Substitutions in an antibody Fv against a YbjN domain-containing protein

The target is a YbjN domain-containing protein from Mycobacterium gordonae: MTREDAVRLAQAALRAHGLPNSPGLNAQNYGGFDGWDGPVVFEYDPVRQMLTVLALCYRFRKPPRPGVIAGFQEEERRGTDTGGGAVEFRSDSGGLFLTRSYRHKTDPRRFVEETDELMRAARYWADEVLPNVADRVFGHDH

The starting Fv, with VH and VL each numbered sequentially: VH: EVQLVESGGGLVQPGGSLRLSCAASGLDIDQYYFRWVRQAPGKGLEWVSLILLIMGPQYADSVKGRFIISRHNSKNILYLQMNSLRAEDTAVYFCARIGRGGGLDVWGQGTAVTVSA VL: DIQLTQSPSFLSASVGDRVTITCRASQGISNKLAWYQQKPGRAPKLLIYAASTLQSGVPSRFSGSGSGTVFTLTISSLQPEDFATYYCQQSYNYQVTFGQGTKLEIK

All structures and binding effects here are model predictions, and experiments might show otherwise.

Is VH L53P harmful or helpful? Prediction: very harmful, apparently. In CDR-H2, L53 rests against target P39, and its backbone hydrogen-bonds to target D34. With proline, no reliable bound structure emerges. Proline has no backbone NH and restricts the chain's shape, so it may disrupt the loop's fit to D34. The starting Fv remains the working design.

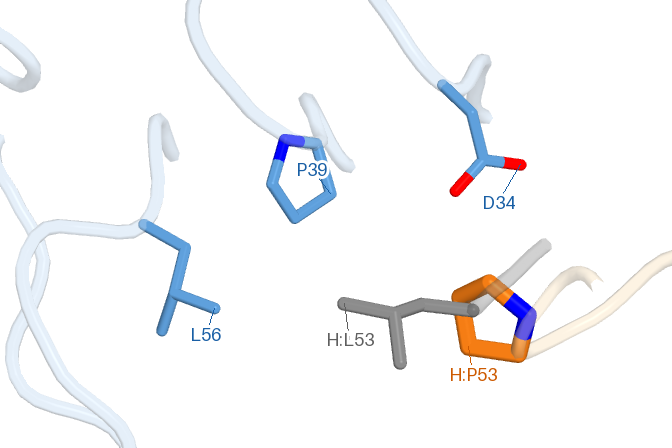
VH L53P is overlaid on the earlier pose near target D34, P39 and L56, with the old side chain gray, the new one orange and target residues blue. Only one of the repeated predictions is pictured each time, with dashes for its possible hydrogen bonds; the text goes by what most predictions agree on, which may be fewer bonds.

How does VH Q31N affect complex formation? Prediction: complex formation is favoured. Like glutamine, asparagine at this CDR-H1 position lies against target Y58 and R59 and hydrogen-bonds to the R59 backbone. Elsewhere, VH M55 gains contact with target L19, while VL Y94 loses it and VL S91 stops packing against target W36. The shorter amide may fit more comfortably, though the contacts do not clearly explain the gain. Q31N enters the working design.

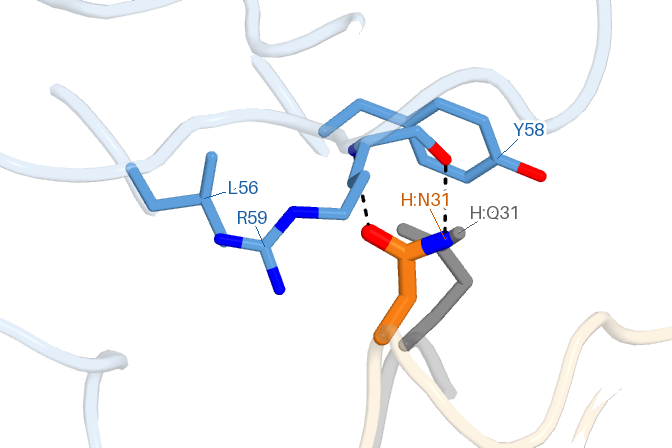
VH Q31N is shown with target L56, Y58 and R59.

Does VH D28Q improve affinity for the target? Prediction: no, affinity is about steady. D28, in CDR-H1, hydrogen-bonds to target Y58 and both packs and forms a salt bridge with target R61. Glutamine keeps everything but the salt bridge, suggesting that the charge is dispensable. The working design keeps D28.

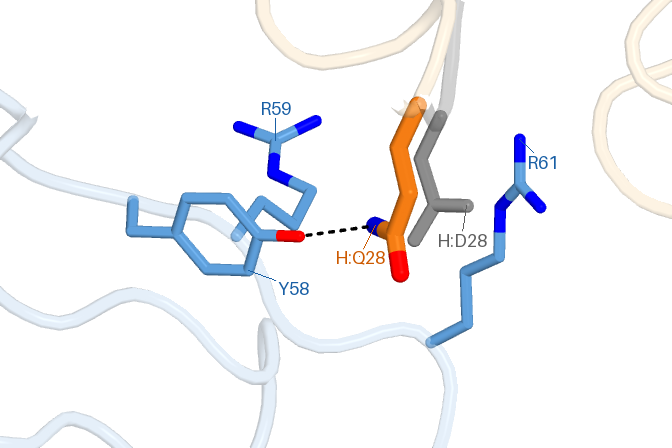
VH D28Q is shown with target Y58, R59 and R61.

Would the VH Y33Q+L52D+I54V design outcompete the working design? Prediction: no, plausibly it would lose badly. In CDR-H1, Y33 hydrogen-bonds to target D34 and covers D34 and G38, whereas glutamine only bonds to the target G35 backbone. In CDR-H2, L52D puts a negative charge against the already negative D34, and the smaller V54 no longer reaches target P39. VL Y94 also loses its bond to D34 and its packing on target W36. Repulsion and lost packing could both contribute, but no substitution can be singled out, and none is kept.

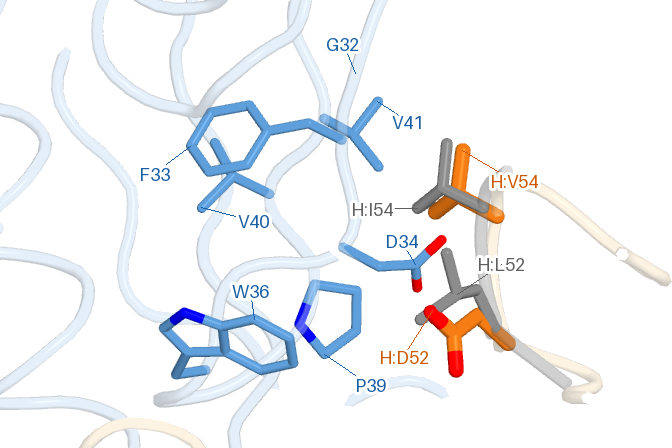
VH I54V and L52D are shown with target G32, F33, D34, W36, P39, V40 and V41.

Does VH I29P make a stronger or weaker binder? Prediction: weaker. I29 only grazes target R61, and proline makes no lasting contact. The larger losses are indirect: VH D28 stops packing against R61, VH N31 stops packing against target R59, and VH framework residue N73 loses its backbone bond to R61. Isoleucine probably helps hold CDR-H1 in shape, and it stays.

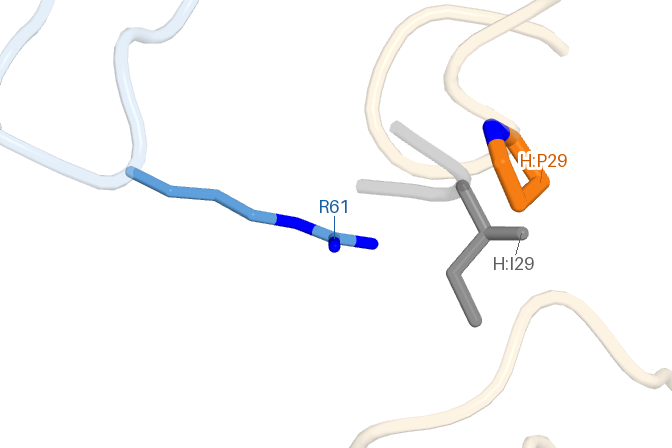
VH I29P is shown with target R61.

What verdict does VH D28G earn? Prediction: unfavourable; binding goes down. Glycine gives up the hydrogen bond to target Y58 and the salt bridge to target R61, which it now hardly reaches. Since neutral glutamine is tolerated, the likelier cause is the missing side chain or a looser loop. D28 stays.

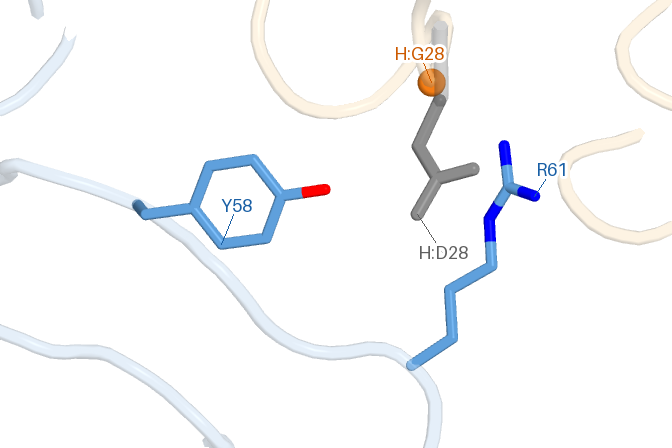
VH D28G is shown with target Y58 and R61.

Is VH I54R harmful or helpful? Prediction: very harmful, apparently. I54 nestles against target G32, F33, D34 and P39, with a backbone hydrogen bond to D34. The arginine design yields no dependable complex. Despite the nearby acid, a long, charged side chain probably suits this snug, largely nonpolar patch poorly. I54 stays.

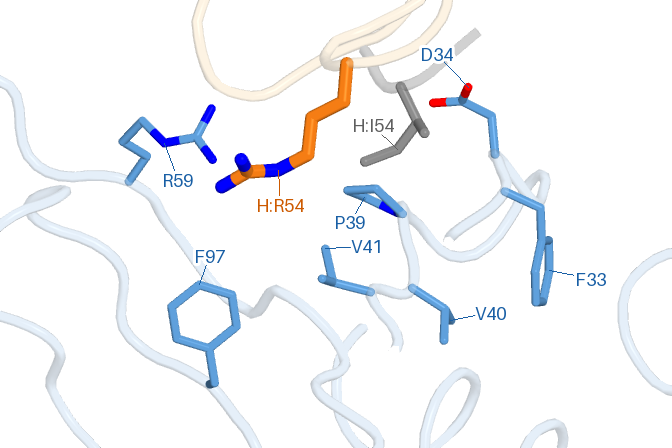
VH I54R is overlaid on the earlier pose near target F33, D34, P39, V40, V41, R59 and F97.

How does VH L53T affect complex formation? Prediction: complex formation is essentially unaffected. Threonine preserves both the backbone bond to target D34 and the contact with target P39. Taken with the proline result, this suggests that the backbone matters more here than the exact side chain. The working design keeps L53.

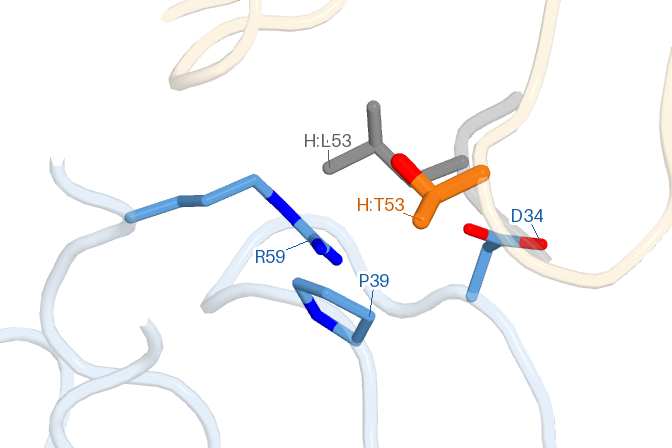
VH L53T is shown with target D34, P39 and R59.

Does VH D28Y improve affinity for the target? Prediction: yes, affinity improves. Tyrosine gives up the salt bridge and the bond to target Y58 but still lies against target R61. Aromatic rings pair well with arginine, which may more than repay those losses. Farther away, VH Y33 gains a bond to the target G35 backbone, and VH M55 settles against target F33 and D34. D28Y joins Q31N in the working design.

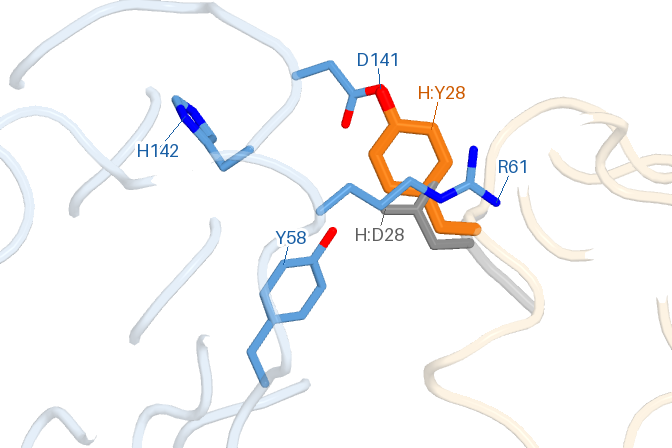
VH D28Y is shown with target Y58, R61, D141 and H142.

Would the VH Y33N design outcompete the working design? Prediction: no, plausibly it would lose. Y33 spreads across target D34, G35, W36 and G38, hydrogen-bonding to D34 and the G35 backbone. Asparagine merely brushes D34 and G35. It is polar too, but seems to lack the reach and broad face this stretch calls for. Y33 stays.

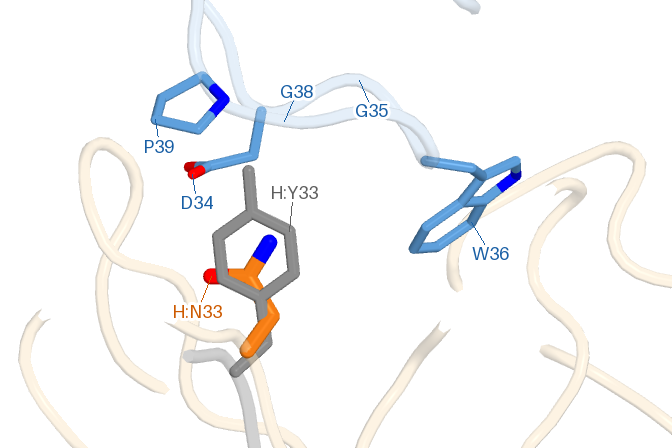
VH Y33N is shown with target D34, G35, W36, G38 and P39.

Does VH Y28D+N31Q+I54L make a stronger or weaker binder? Prediction: much weaker. D28 touches target R61 without regaining its salt bridge. Q31 keeps its bond to the target R59 backbone but no longer packs against that residue. L54 keeps isoleucine's contacts and adds target F33, while VH M55 loses F33 and D34 packing and VH N76 loses a bond to R61. Two substitutions undo earlier predicted gains, so leucine's own effect is unknown. The working design is unchanged.

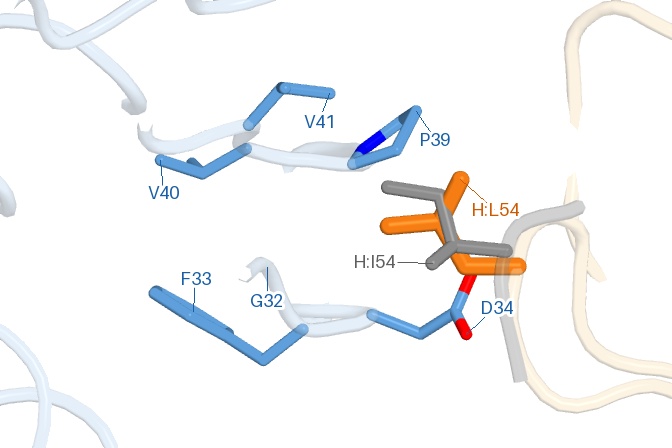
VH I54L is shown with target G32, F33, D34, P39, V40 and V41.

What verdict does VH M55Q earn? Prediction: unfavourable; binding goes down. In CDR-H2, methionine packs against target F33 and D34. Glutamine keeps the backbone bond to D34, but instead touches target L19 and bonds to the target G32 backbone. VH Y33 also loses its bond to target G35. In this setting, the new contacts seem not to repay the lost packing, and M55 stays.

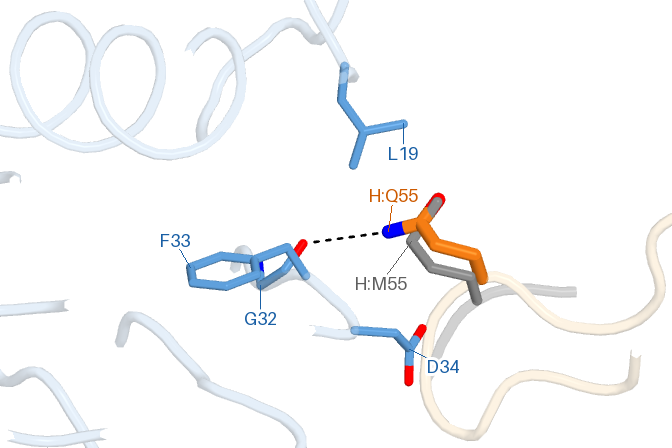
VH M55Q is shown with target L19, G32, F33 and D34.

Is VH N31I+Y33R+M55Y harmful or helpful? Prediction: very harmful, apparently. No credible bound arrangement is found, so there are no new contacts to compare. Isoleucine lacks the amide that N31 presents to target R59, arginine replaces the ring covering target D34 to W36, and tyrosine adds bulk beside target F33. Any of these might be responsible, and none is kept.

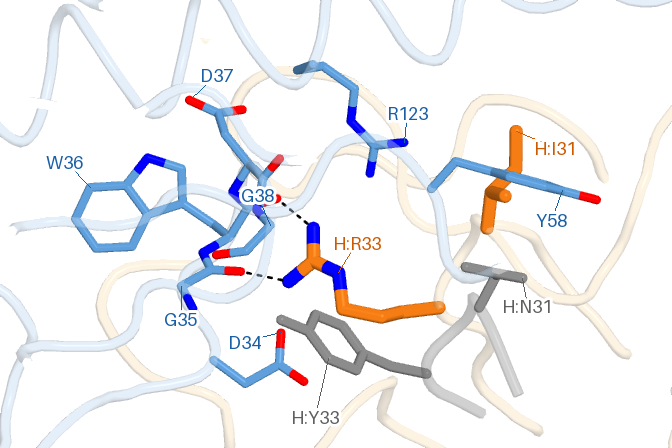
VH Y33R and N31I are shown with target D34, G35, W36, D37, G38, Y58 and R123.

How does VH N31K affect complex formation? Prediction: complex formation is strongly disfavoured. Lysine keeps none of asparagine's contacts with target Y58 and R59. VH D30 also stops packing against target R61, and VH Y33 loses its hold on target G35 and W36. A long, positive side chain is probably unwelcome beside these arginines. N31 stays.

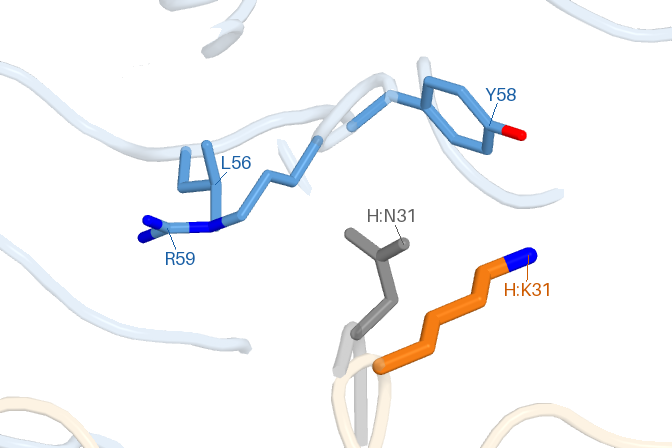
VH N31K is shown with target L56, Y58 and R59.

Does VH Y28D+R35A+M55Q improve affinity for the target? Prediction: yes, affinity improves. D28 recovers its salt bridge to target R61 and its bond to target Y58. R35, in CDR-H1, only skims target W36, and alanine makes no lasting contact. Q55 trades packing on target F33 and D34 for target L19, keeping its backbone bond to D34.

Aspartate at 28 and glutamine at 55 each fare worse than the residue they replace in earlier single comparisons. That makes R35A a candidate cause, perhaps by easing crowding near W36. However, it is never tested alone, and the contacts do not settle the matter. All three substitutions enter the working design.

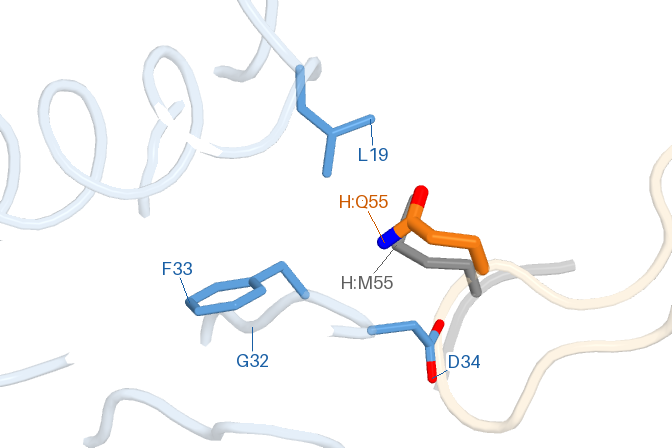
VH M55Q is shown with target L19, G32, F33 and D34.

This is the best design overall, predicted to bind far better than the starting Fv. With position 28 back to aspartate, its net changes are VH Q31N+R35A+M55Q.

Final sequence: VH: EVQLVESGGGLVQPGGSLRLSCAASGLDIDNYYFAWVRQAPGKGLEWVSLILLIQGPQYADSVKGRFIISRHNSKNILYLQMNSLRAEDTAVYFCARIGRGGGLDVWGQGTAVTVSA VL: DIQLTQSPSFLSASVGDRVTITCRASQGISNKLAWYQQKPGRAPKLLIYAASTLQSGVPSRFSGSGSGTVFTLTISSLQPEDFATYYCQQSYNYQVTFGQGTKLEIK

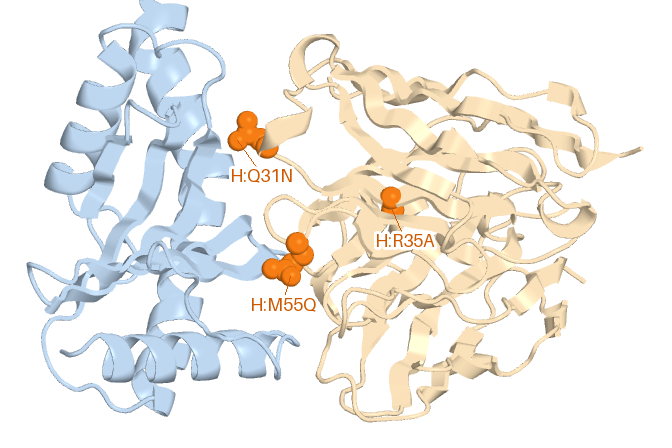
The final complex is shown with the target pale blue, the binder pale orange and side chains that differ from the start as orange spheres.

What does this target want from a binder? Around target D34, the predictions favour backbone hydrogen bonds from VH 53 to 55, a large residue such as tyrosine at VH 33, and the original nonpolar L52 and I54. VH 53 accepts leucine or threonine. Methionine is preferred at VH 55 when that position alone changes, although glutamine works in the final combination, alongside alanine at VH 35. Target W36 is held by VH Y33 and I98 and by VL S91, Y94 and V96, and VH R100 pairs with target D127. Of these, only Y33 is varied.

Along target Y58, R59 and R61, the predictions favour a short amide at VH 31 and a side chain at VH 28 that can lie against R61, whether aromatic, acidic or an amide. VH D30 supplies a further salt bridge to R61. They argue against proline at VH 29 or 53, glycine at VH 28, a small residue at VH 33, and long positive side chains at VH 31 or 54. An acid at VH 52, next to target D34, is also suspect, though it appears only in combination.